The binder covers a mostly helical surface of a DUF465 domain-containing protein from Bacteroidales, where leucines and other nonpolar side chains lie among arginines, glutamates, glutamines and histidines. All structures and binding outcomes described here are computed, and none comes from an assay.

Target sequence: MKPFELRLAELHSRNSNHLRNLRAFAADADRIAAISREERQLIHEQIEHMSRLDAVLEQRMKLHNIPV

Starting minibinder, 88 residues: MEKTKKEKRIELDIEILRIIFGFFALEIRLAKFGEKDGYFKDDIELMKKLLREAIHVIDDDEDDNPEVKRQRKRFEMYVNYDFDDEEE

Modelled complex:
Amino acid sequence: MKPFELRLAELHSRNSNHLRNLRAFAADADRIAAISREERQLIHEQIEHMSRLDAVLEQRMKLHNIPV
Amino acid sequence: MEKTKKEKRIELDIEILRIIFGFFALEIRLAKFGEKDGYFKDDIELMKKLLREAIHVIDDDEDDNPEVKRQRKRFEMYVNYDFDDEEE
Repeated sequence: MKPFELRLAELHSRNSNHLRNLRAFAADADRIAAISREERQLIHEQIEHMSRLDAVLEQRMKLHNIPV
Repeated sequence: MEKTKKEKRIELDIEILRIIFGFFALEIRLAKFGEKDGYFKDDIELMKKLLREAIHVIDDDEDDNPEVKRQRKRFEMYVNYDFDDEEE
């Protein structure tokens, strides 16, 4: 695997792990209720950005024949 | 044919750069909360790491594209602004 392909796969893995943890946080009603409305909005925006990044990274990995 | 693959790669990389830009805006706002709430601290550090890594998956060969050039320049301005770009 080429060096950039390893970095691409690593970035995807780290983003996917973070997104999973963030979604679990956002699904926890007690934790969400404990933070401000502003913080809830930022978390939702972050999930949206990370979800878009996840989709783009998967498409790049497919272009380079890297297993997702 | 070759236009399709190369153009698709460039479009995806431009979108990565735009997503990184959105992360910078979020990181600044989250950092003020993250230092006070322990759980955001790990999240902020991971986001900074993702942003630094994302630049390295974009090939310099794409700098001929005007939109890639513009997005890289915007990113360099933010990197020099004082996040984790200072010698740490």

The binder's first helix runs along the target from E39 to L63, while its second lies mainly against the stretch from R7 to F25. Each trial edits the current lead, meaning the best binder so far, initially the starting design.

Judged against the starting design, R9N/I16S/Y39E confers diminished predicted binding. In the binder's first helix, R9 grazes target L63 and H64, and I16 rests on target L53 and V56. In the second, Y39 meets target F25. The variant cannot be placed reliably on the target. Losing nonpolar packing is a plausible cause, though no edit is isolated.

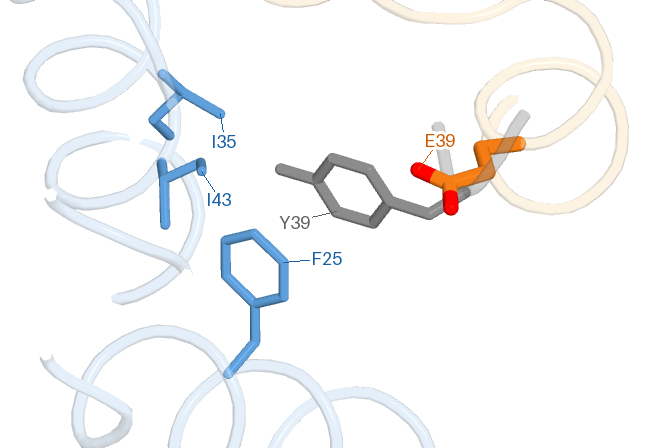
Y39E near target F25, I35 and I43, with the variant laid onto the earlier pose, the old side chain gray, the new one orange and target residues blue. These views use one predicted model apiece and draw its polar contacts as dashes; the text counts only contacts that most of the models share.

Following I19Q/F33K, modelled binding is reduced. Both edits put polar groups at packing sites on the first helix, where I19 lies against target R52 and L53, and F33 against target E39 and L42. That may be the cost, but no dependable complex emerges to show it.

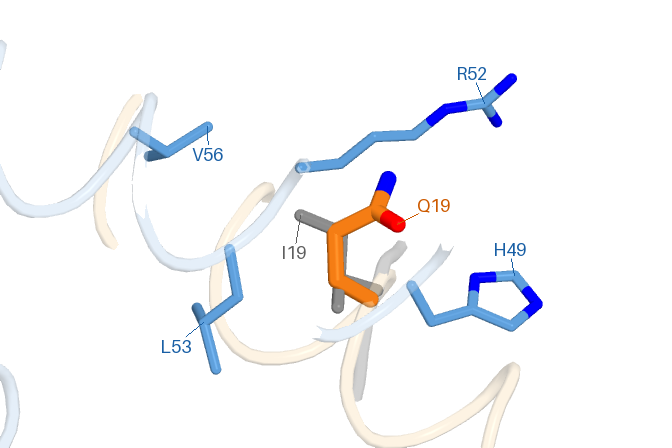
I19Q beside target H49, R52, L53 and V56.

F23L/R29M/A54P yields a binder expected to grip less firmly than the current lead. On the first helix, F23 contacts target H49, M50 and L53, and R29 contacts target L42. On the second, A54 just brushes target L11. The variant's placement is uncertain. Proline may disrupt the second helix, although its effect cannot be separated from the others.

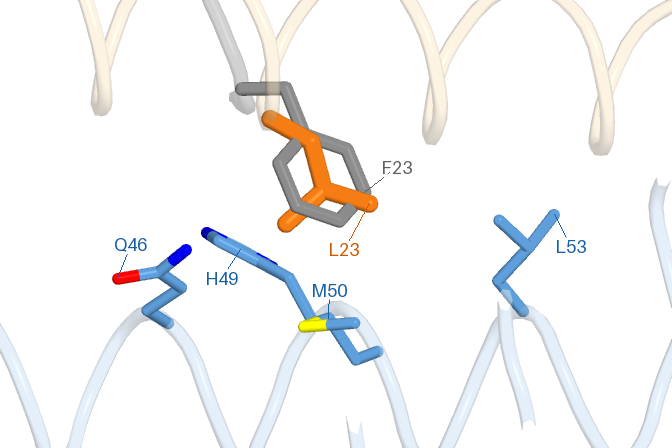
F23L beside target Q46, H49, M50 and L53.

The prediction for L12I/F23S is a probable loss in affinity. Binder L12, in the first helix, lies on target V56, Q59 and R60, and isoleucine keeps its bulk while changing its shape. Serine at 23 removes a large nonpolar surface and seems the likelier cause, but the new contacts are unresolved.

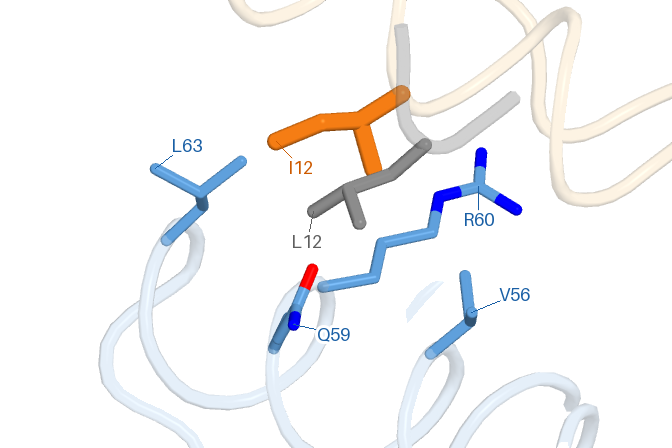
L12I beside target V56, Q59, R60 and L63.

Against the current lead, the E27F variant roughly ties on predicted affinity. Neither side chain at this first-helix position holds a lasting contact with the target, so the ring apparently has little to bury against. Binder A54 settles onto target L11 without evident benefit, and the starting design remains the current lead.

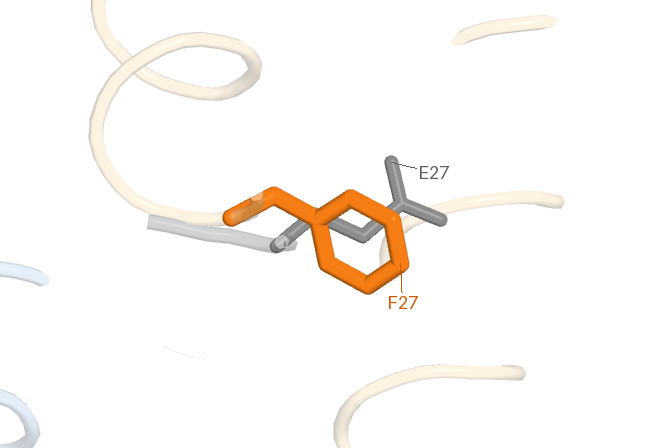
E27F, with no target residue close enough to draw.

Benchmarked against the current lead, L12Q/F23L/K36R ranks far higher for computed binding. Binder Q12 keeps leucine's neighbours, target V56, Q59 and R60, a partly polar patch that may suit an amide. Binder L23 retains target H49 and M50 and exchanges L53 for Q46. At the end of the first helix, R36 forms a salt bridge to target E39, where lysine had no stable partner. That bridge may help, but credit belongs to the set, and all three edits are carried forward. The earlier loss involving F23L now seems more likely due to its companions.

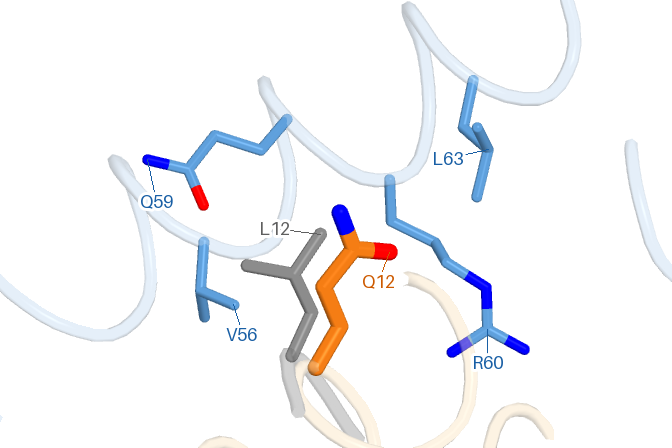
L12Q beside target V56, Q59, R60 and L63.

Judged against this new lead, L23N confers greatly diminished predicted binding. Leucine fits against target Q46, H49 and M50, whereas the asparagine variant has no trustworthy bound arrangement. The two side chains are similar in size, so the site appears to need nonpolar character, consistent with the earlier loss involving serine.

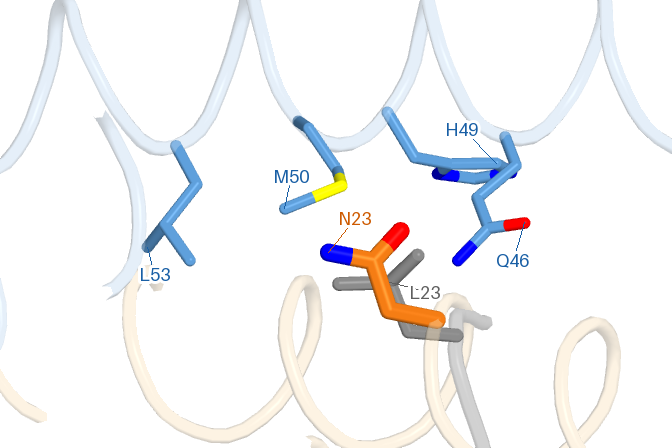
L23N beside target Q46, H49, M50 and L53.

Following R36Y/F40D, modelled binding is sharply reduced. Binder Y36 trades the salt bridge to target E39 for packing against F25 and I43. In the second helix, F40 covers target I35 and I43, but aspartate finds no lasting partner. Binder D43 also loses its hydrogen bonds to target H18 and Q46. The tyrosine's new contacts apparently cannot offset these losses.

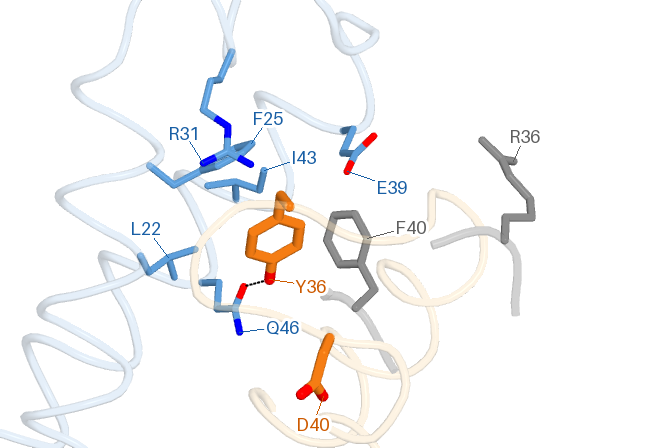
R36Y/F40D near target F25, E39 and I43, with the old binder laid onto the new pose.

G38P yields a binder predicted to grip more firmly, and it becomes the current lead. Neither glycine nor proline engages the target from this position at the start of the second helix. Elsewhere, binder L46 gains packing against target H18, while binder D37 approaches the like-charged target E39. Proline is often well tolerated in a helix's first turn, and may help here by stiffening the backbone.

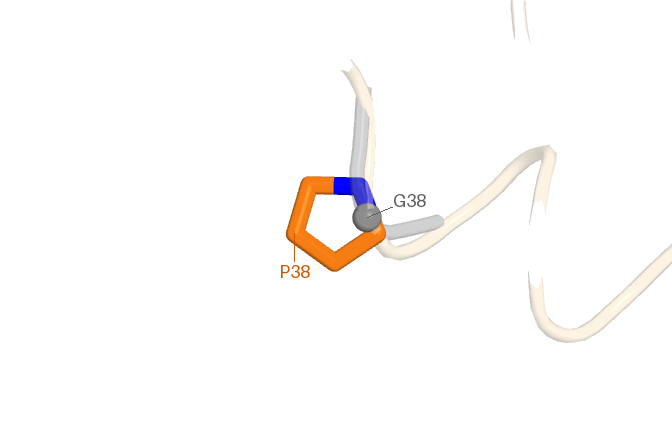
G38P, with no target residue close enough to draw.

For R9E, the prediction is a probable loss in affinity. Binder R9 lies against target R60 and L63 and makes a backbone hydrogen bond with R60. Glutamate keeps the packing but bonds to target H64 instead. The exchange may be a poor one, even though an acid beside a target arginine looks attractive on charge alone.

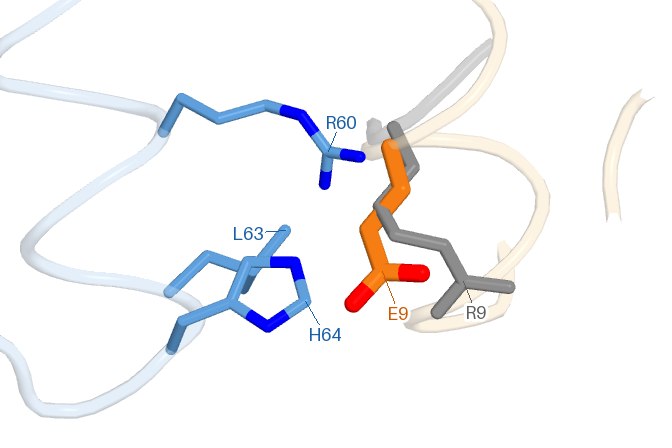
R9E beside target R60, L63 and H64.

Against the current lead, L30Q/E45G/D60S loses heavily on predicted affinity. In the first helix, Q30 keeps leucine's contact with target L42 and adds a hydrogen bond to target Q46. Binder positions 45 and 60, in the second helix, make no persistent contact before or after. Burying an amide may cost more than its bond returns, and glycine may loosen the helix.

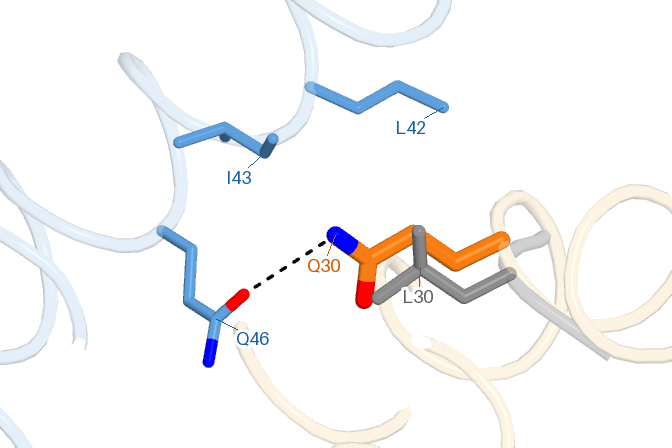
L30Q beside target L42, I43 and Q46.

Benchmarked against the current lead, R9E/L30Q/E35L ranks far lower for computed binding. Binder E9 leaves target R60 and L63 for H64, and binder Q30 again bonds to target Q46. Late in the first helix, L35 gains contact with target E39, while binder K32 loses its salt bridge to target E38. R9E is unfavorable alone, and L30Q's presence in another large loss makes it suspect too.

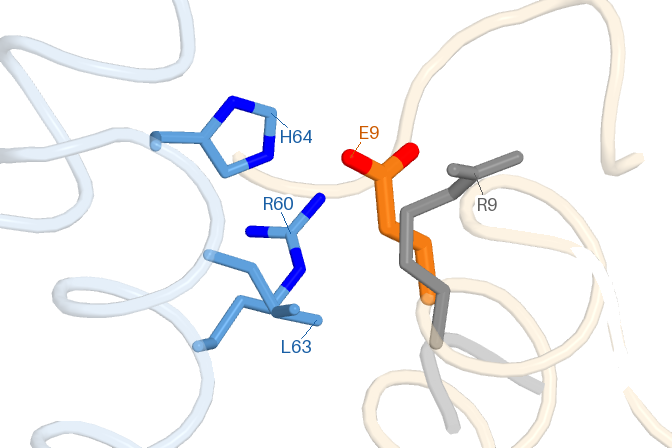
R9E in the triple variant, beside target R60, L63 and H64.

Judged against the current lead, I19Q/R29K/K49A confers much weaker predicted binding. Binder Q19 replaces packing against target H49 with a hydrogen bond. Binder K29 still touches target L42 but lacks arginine's salt bridge to target E45, and A49 in the second helix scarcely reaches target R14, where lysine rested. These costs may add up.

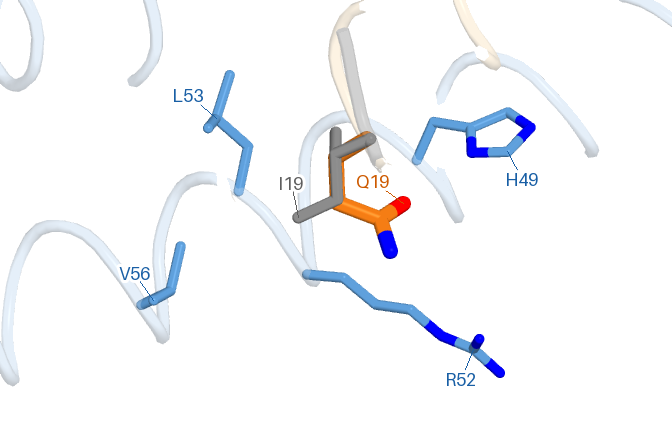
I19Q in the triple variant, beside target H49, R52, L53 and V56.

Following E35L/D60S, modelled binding is reduced. Neither original residue holds the target steadily. The new L35 only skims target E39, and S60 stays unengaged. The bridge from binder K32 to target E38 disappears, as in the other variant carrying E35L, which suggests an indirect cost.

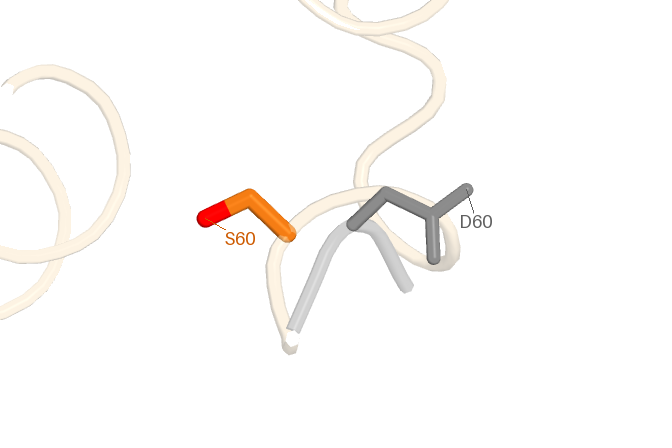
D60S, with no target residue close enough to draw.

I19Q alone yields a binder expected to grip less firmly than the current lead. Isoleucine lies against target H49, R52 and L53. Glutamine keeps the latter two and hydrogen-bonds to H49, which apparently does not repay the lost nonpolar packing. The larger loss with R29K/K49A included suggests that this pair carries a cost of its own.

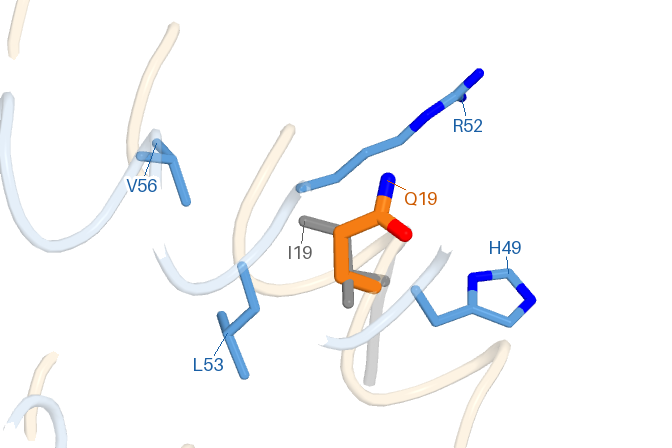
I19Q beside target H49, R52, L53 and V56.

The prediction for I20V/V57I is a probable gain in affinity, and both edits are kept. Position 20 in the first helix has no regular target contact with either residue. In the second helix, I57 retains target R7 and L8 but gives up valine's contact with L11 and backbone hydrogen bond with R60. Binder Q12 gains a hydrogen bond to target R60, while binder I16, L23 and L50 each shed some packing. These contacts do not clearly explain the gain.

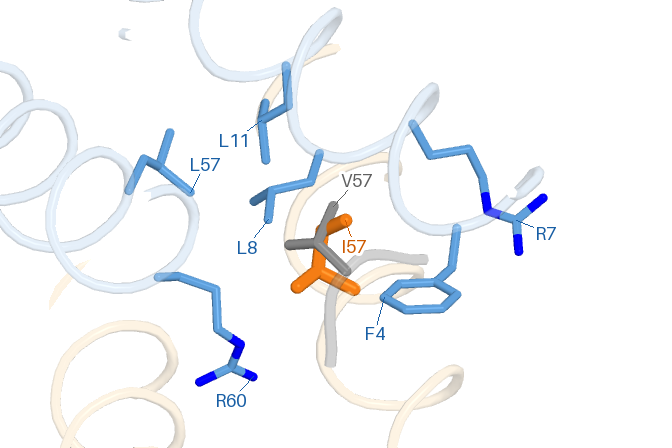
V57I among target F4, R7, L8, L11, L57 and R60.

The best design overall carries L12Q/I20V/F23L/K36R/G38P/V57I. It is predicted to bind far better than the start, with a confidently modelled interface.

Final sequence: MEKTKKEKRIEQDIEILRIVFGLFALEIRLAKFGERDPYFKDDIELMKKLLREAIHIIDDDEDDNPEVKRQRKRFEMYVNYDFDDEEE

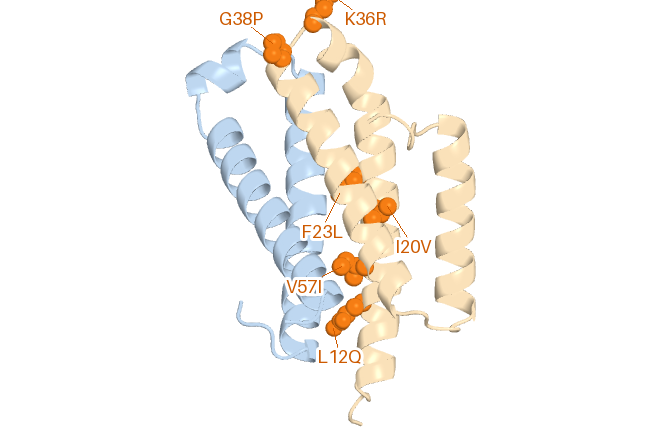
The final complex, with the target pale blue, the binder pale orange and side chains that differ from the start as orange spheres.

Against this target, the predictions favor a nonpolar stripe on the binder's first helix, with I16, I19, L23, L26, L30 and F33 covering the surface around target L42, H49, L53 and V56. Single edits support isoleucine at 19 and leucine at 23, while the case for leucine at 30 rests on combined edits. On the second helix, the favored design sets aromatic Y39 and F40 against target F25, I35 and I43, hydrogen-bonds D43 to target H18 and Q46, and places a branched nonpolar residue at 57 beside target R7 and L8.

Around this core, the predictions favor arginine over glutamate at binder position 9 and proline over glycine at 38. Glutamine at 12 and arginine at 36 belong to a winning combination, though the latter's salt bridge is absent from the final model. Binder acids at 13, 15, 53, 60 and 61 pair with target arginines, and binder R29 and K32 with target glutamates. The changes to avoid are polar or charged replacements at the nonpolar packing sites, even those that add a hydrogen bond, and, more tentatively, proline or glycine in the body of the second helix.